Our target was a DUF2218 domain-containing protein from Actinomycetaceae, possibly just one domain of it: MESVATVTTSRAARYGKQLAAHMGRRISASWDGESGSLEFSDSCAVGLHASDEALTMSLKCPSDEIGHFESVIGRHLARFGAREALTVCWIRDDGSEGTTQGPFTPESKPAG

Our starting point was this 85-residue minibinder: NNPSYKKKLAKLIKQLVKLLKKFPSGSKDYRFAAMILTTLAKALKRPKNPRAARQVLKQARNFIRFVAKMIKKERKKRRKKKEKS

Predicted structure:
Amino acid sequence: MESVATVTTSRAARYGKQLAAHMGRRISASWDGESGSLEFSDSCAVGLHASDEALTMSLKCPSDEIGHFESVIGRHLARFGAREALTVCWIRDDGSEGTTQGPFTPESKPAG
Amino acid sequence: NNPSYKKKLAKLIKQLVKLLKKFPSGSKDYRFAAMILTTLAKALKRPKNPRAARQVLKQARNFIRFVAKMIKKERKKRRKKKEKS
Repeated sequence: MESVATVTTSRAARYGKQLAAHMGRRISASWDGESGSLEFSDSCAVGLHASDEALTMSLKCPSDEIGHFESVIGRHLARFGAREALTVCWIRDDGSEGTTQGPFTPESKPAG
Repeated sequence: NNPSYKKKLAKLIKQLVKLLKKFPSGSKDYRFAAMILTTLAKALKRPKNPRAARQVLKQARNFIRFVAKMIKKERKKRRKKKEKS
């Protein structure tokens, strides 16, 4: 099954890099400044592409796992982008309703 | 009764296809954009409910902006000479 999300933001490359770095501690992750991928398993991976105006993602995953990985990816991005109320909405290729993550309330950031 | 709804969806997909034709063929950007368009087109064929259809519309508009910006950036690159250096 395939699920896609286009996240409108001027910080797309920053978030893509941040996500790949964060996930790369546990899984195979790559980021080249504009595009990247996260490989969660042999059957589940997400491709990412950043433009000046959007981060676009394509998740390929078994149907019984796709909601879980939509949530994993989307929650991290929505938390990274909480200050701009980032929301991630997924569209599935079978016409079922994809999940939505965020927006999250920005945490009070410690200054130092 | 929502023939205007179906018309809006078809118009957006037509715009996406036209914009994709302006990309350099065989590029990584083109392949990624084509994957997204394919998924959006599949979702449009049989939306399970009105909310799913609305989300596909929203995503298609966002994707058109994304593609249009990429094309504009490519044109600007070709027009600009060393004037800025």

The site was a sheet surface, including target V4, H49, T56 and I91, bordered by acidic loops. The binder's second helix lay across it, with I36 against target V4 and T56 and L40 against target I91. A connecting loop met target G95 and S96, and the third helix ran from target I91 to E53. All the structures and outcomes here were computed, so take them as plausible predictions that nobody has verified by measurement.

The first mutant combined F32→Y and A43→R, and was annotated as strongly affinity-lowering in the prediction. Binder F32 had rested on target G47, L48, H49, T56 and M57, while A43 only grazed I91, R92, D93 and G95. The model could not place the mutant reliably. Both side chains grew, so crowding was possible, but neither could be singled out. The starting design remained the current lead.

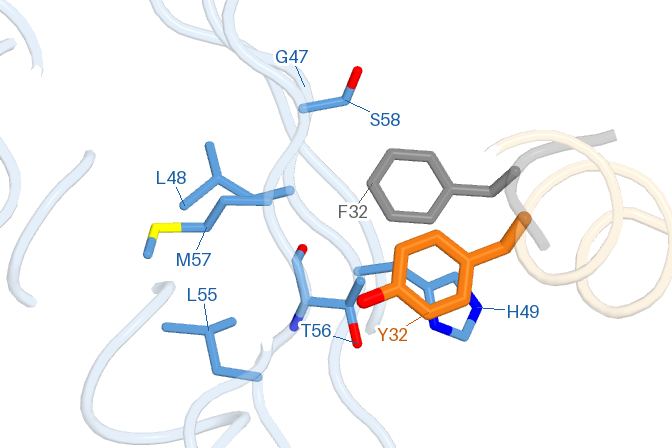
F32→Y, laid onto the earlier pose near target H49, T56 and M57, with the old side chain gray, the new one orange and target residues blue. Throughout, dashed lines are the polar contacts of just the one model drawn; the text counts only contacts that most of the models share.

With I36→N, predicted binding dropped. Binder I36 had covered target V4 and the neighboring T56, and with asparagine no dependable pose emerged. A polar amide is probably a poor partner for those methyl groups. The mutation was discarded.

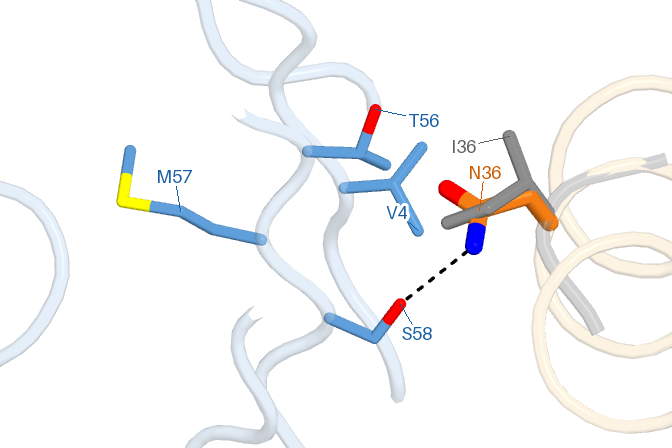
I36→N beside target V4 and T56.

Adding Q55→D was expected to make binding weaker. Binder Q55, on the third helix, had only brushed target C89 and I91, and the mutant's placement was uncertain. So light a contact explained little, although a new negative charge may have been unwelcome near the acidic loop. We stayed with the starting design.

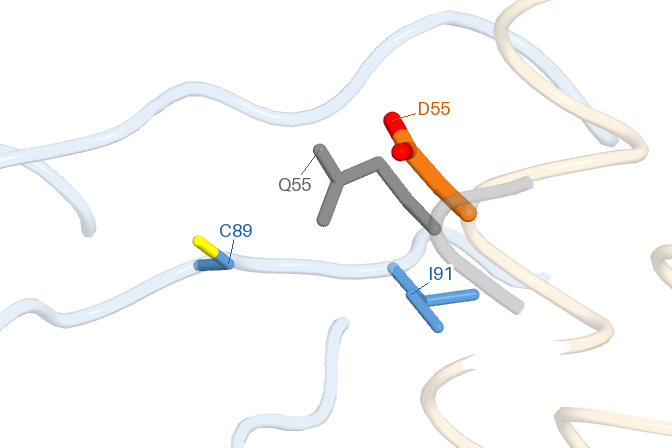
Q55→D near target C89 and I91.

A43→Y, on its own, was annotated as sharply lowering predicted affinity. The binder's alanine had sat just within reach of target I91, R92, D93 and G95, and the tyrosine mutant found no trustworthy pose. I would infer that there was too little room for a ring. A lightly contacting residue does not necessarily have space to grow, and the alanine stayed.

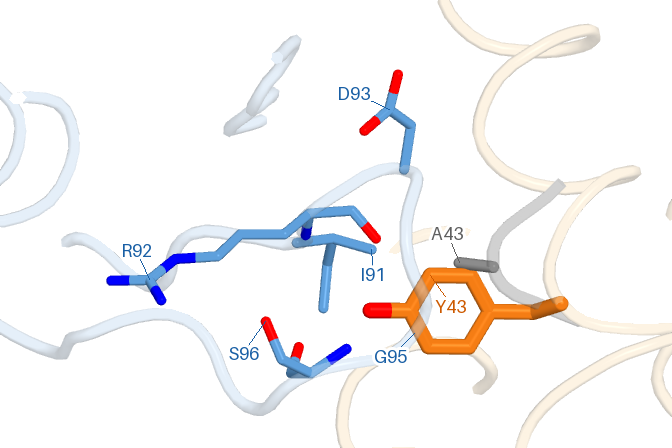
A43→Y, laid onto the earlier pose by target I91, R92, D93 and G95.

Given N49→H, modelled binding fell. Binder N49, in the connecting loop, had made only glancing contact with target E97, and the histidine mutant could not be positioned with confidence. The contacts offered no clear reason. The current lead was unchanged.

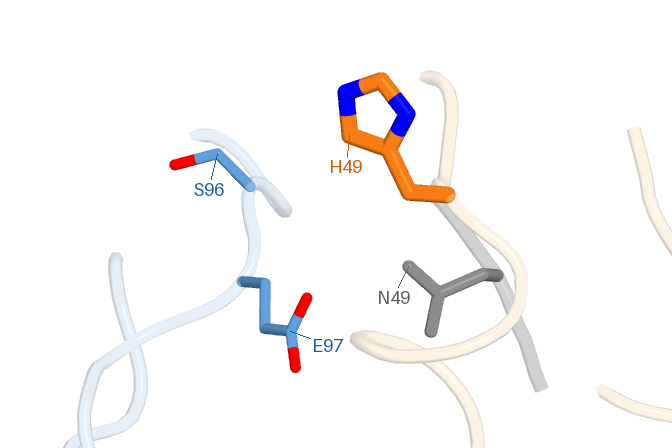
N49→H next to target S96 and E97.

Adding L40→T and A43→F together was predicted to make binding much weaker. Binder L40 had leaned on target I91, with A43 close by, and the model settled on no convincing complex. Threonine offered less nonpolar surface, and phenylalanine put a ring at 43. The two effects could not be separated, but crowding at 43 would fit the arginine and tyrosine mutants too. Neither mutation was kept.

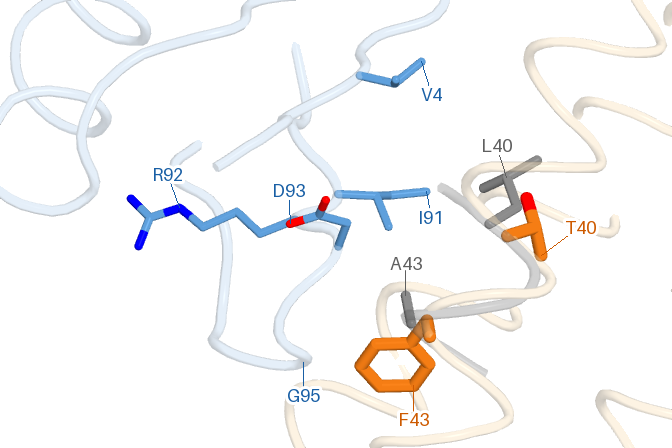
L40→T and A43→F facing target V4, I91, D93 and G95.

F32→N was annotated as affinity-enhancing in the model. Where the binder's phenylalanine had spread over target G47, L48, H49, T56 and M57, asparagine kept the contact with H49 and formed a hydrogen bond to T56. The third helix also gained contacts: binder A52 with target E97, Q59 with C89, and F66 with E53. A small polar group apparently suited this partly polar patch better than a broad ring, and may have let the binder settle differently. This mutant became the current lead.

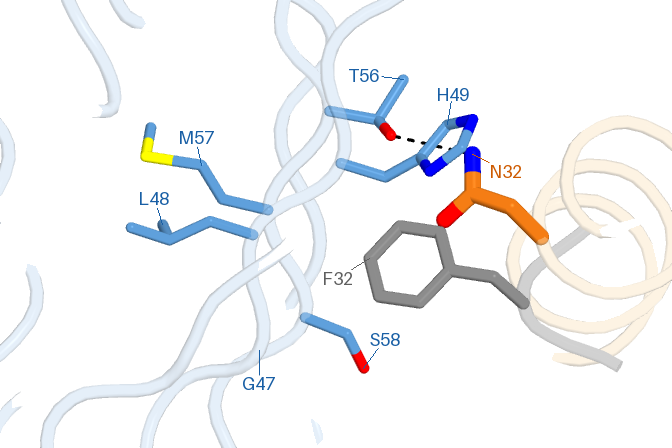
F32→N against target H49, T56 and their strand neighbors.

With M35→I on that background, computed binding declined. Binder M35 had only skimmed target S58, whereas isoleucine pressed against V4, H49 and T56. But binder K28 lost its salt bridge to target D32 and moved against E34 and S51, and binder D29 traded its hydrogen bond to H49 for one to S51. The branched side chain may have nudged the helix out of position, at a cost the new packing did not repay. We retained methionine.

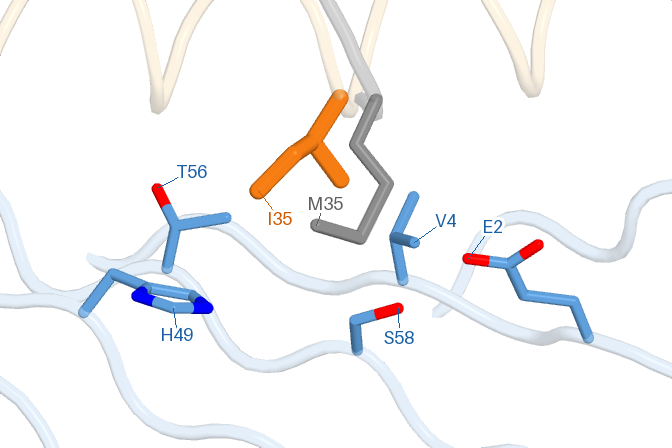
M35→I near target V4, H49, T56 and S58.

Adding K69→A was expected to loosen binding. Binder residue 69 touched target E53 as either lysine or alanine, but E53 lost its contact with binder F66 and its salt bridge with K73. A new contact between binder Q55 and target I91 evidently did not compensate. The long, positive lysine probably helped hold this end of the third helix by the acidic loop, and it stayed.

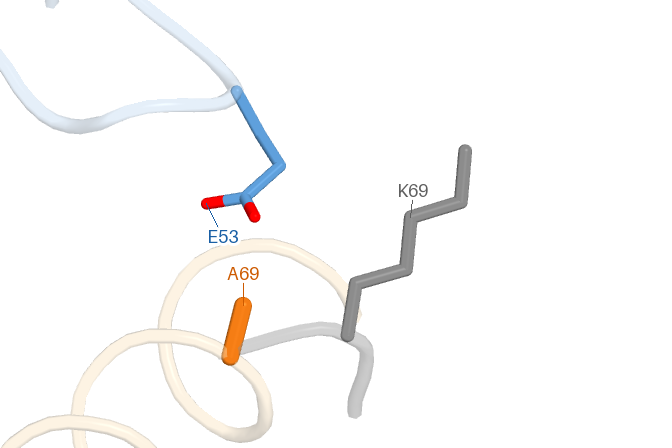
K69→A beside target E53.

K48→H was annotated as strongly affinity-lowering by the model. Binder K48, in the connecting loop, had formed a backbone-to-backbone hydrogen bond with target G95 and lain along G95 and S96. Histidine still touched G95 and bonded to its backbone, but lost S96. Farther away, binder K28 switched its salt bridge from target D32 to E34, and binder D29 left H49 for S51. That suggested a shift of the whole binder once the slender, charged lysine was gone. The mutation was rejected.

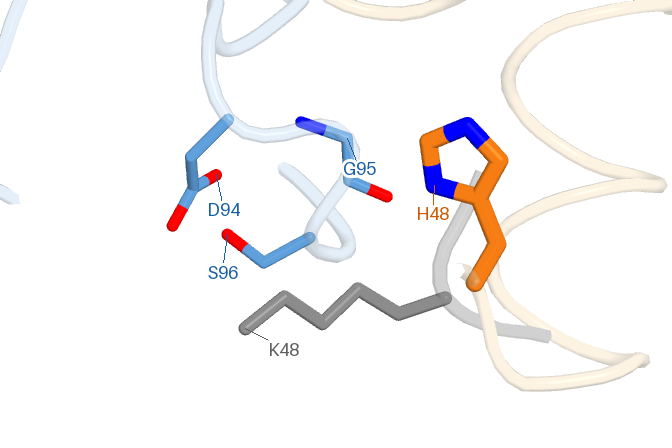
K48→H at target D94, G95 and S96.

Given R46→H, predicted binding stayed about level. At the end of the binder's second helix, both residues made only marginal contact with target D94 and G95, although binder F66 lost touch with target T56. Arginine's charge seemed to contribute little in this design. With no clear gain, the current lead kept R46.

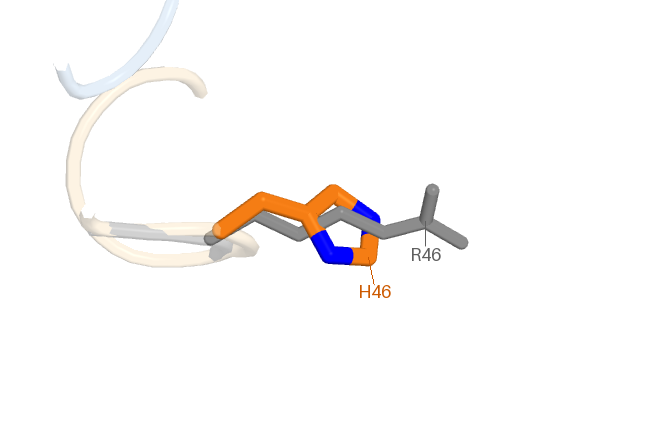
R46→H, with no target residue close enough to be drawn.

Adding P47→A and R65→V was predicted to make binding tighter. Binder residue 47 only grazed target G95 before and after, and residue 65, on the third helix, had no lasting target contact in either form. The changes appeared elsewhere: binder R46 now hydrogen-bonded to the backbone of target D93 and lay against D94, while the F66 contact with target T56 and the K69 contact with target E53 disappeared. Removing proline may have freed the neighboring arginine to approach, but neither mutation was tested alone. Both went forward into the current lead.

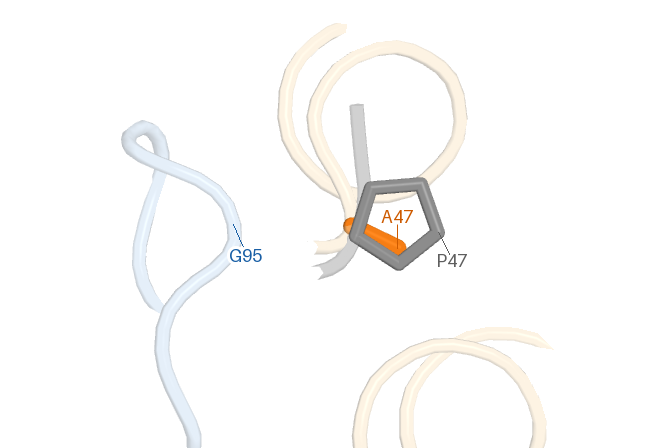
P47→A near target G95.

V56→I was annotated as roughly affinity-preserving in the prediction. Either side chain sat against target I91 from the binder's third helix, so this nonpolar contact seemed to tolerate an extra carbon. The mutant did lose the salt bridge from binder K48 to target D94 and the hydrogen bond from binder Q55 to the backbone of target G98, both present in the current lead. We continued with valine.

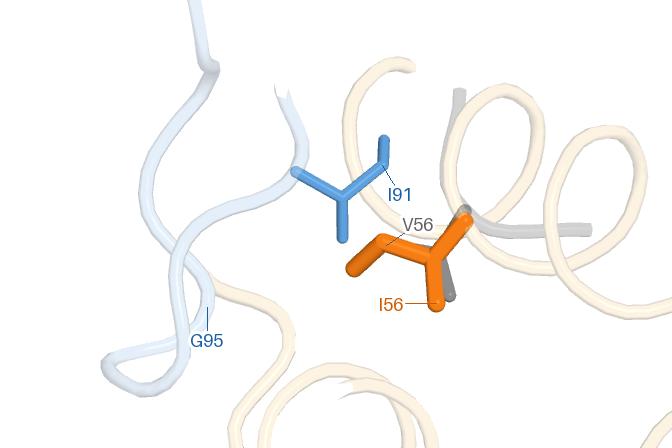
V56→I by target I91 and G95.

With K48→R and V56→L together, modelled binding dropped. Binder K48 had held target D94 by a salt bridge, besides its contacts with G95 and S96, but arginine made no persistent contact at all. Leucine only brushed target I91 and G95, where valine had sat firmly on I91, and binder R51 lost its salt bridge to target E97. Either mutation could have been responsible, though positive charge at 48 was not enough to preserve the loop contacts here. Both were set aside.

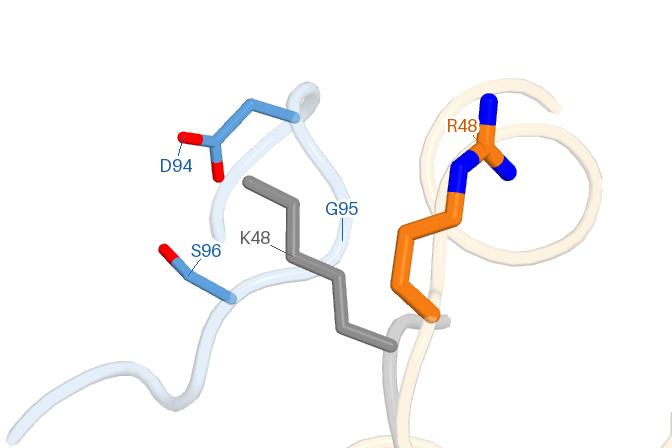
K48→R near target D94, G95 and S96.

Adding L44→N was expected to make binding tighter. Neither leucine nor asparagine at this position, late in the binder's second helix, was in steady contact with the target. Binder T39, however, regained the hydrogen bond to target E2 seen in the starting design. The effect was presumably indirect, and the contacts did not reveal how it arose. This mutant became the current lead.

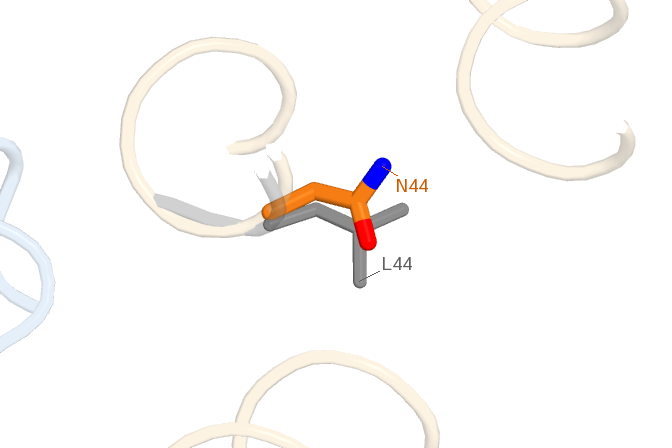
L44→N, with no target residue near enough to be shown.

I36→F was annotated as lowering computed affinity. The binder's phenylalanine kept isoleucine's contacts with target V4 and T56 and also reached A5 and T6. Touching more of the sheet did not help, perhaps because the ring sat less snugly. Together with the asparagine result, this suggested a need for a nonpolar side chain of moderate size. Isoleucine stayed.

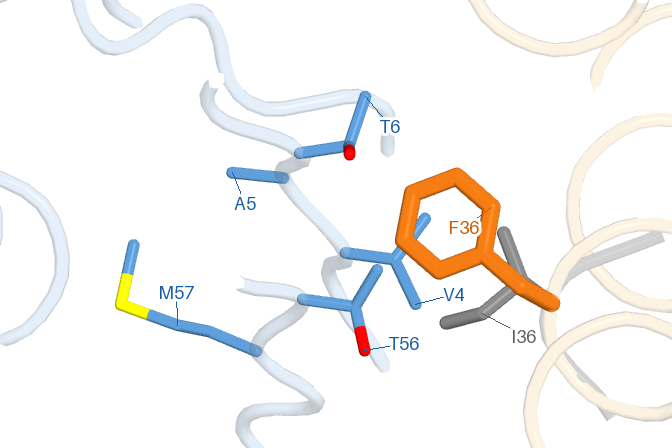
I36→F over target V4, A5, T6 and T56.

The best design overall carried F32→N, L44→N, P47→A and R65→V. It was predicted to bind far better than the start, with a confidently modelled interface, and its sequence was: NNPSYKKKLAKLIKQLVKLLKKFPSGSKDYRNAAMILTTLAKANKRAKNPRAARQVLKQARNFIVFVAKMIKKERKKRRKKKEKS

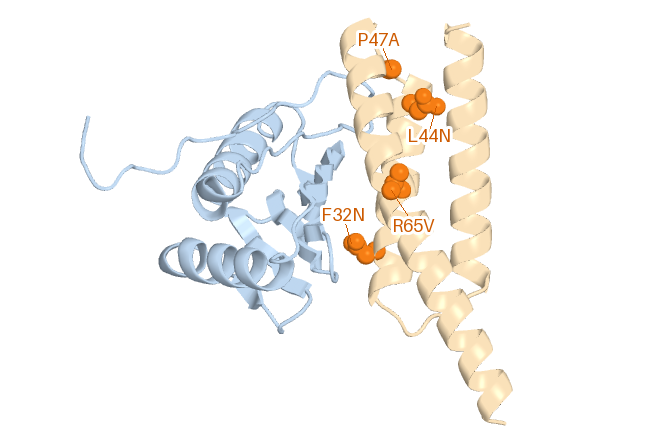
The final complex, with the target pale blue, the binder pale orange and the side chains that differ from the start as orange spheres.

So what did this target want? On the sheet, the predictions favored a compact nonpolar core: isoleucine at binder 36 over target V4 and T56, and L40 with valine or isoleucine at 56 against target I91. Beside that core, they favored a small hydrogen-bonding residue at binder 32, where asparagine met target H49 and T56.

Around the rim, the favored design answered acidic groups with positive side chains: binder K28 at target D32, K48 at D94 and R51 at E97, with K69 worth keeping near E53. Lysine at 48 mattered particularly, and also lay along target G95 and S96. Hydrogen bonds from binder D29, T39, R46 and Q55 added to the interface. Away from direct contact, the predictions preferred asparagine at 44, and A47 and V65 as a pair.

They argued against bulk at binder 43, an amide or a ring at 36, isoleucine at 35, histidine at 48 or 49, and aspartate at 55. Throughout, they favored side chains that fitted their place and preserved the surrounding interactions over those that simply touched more of the target.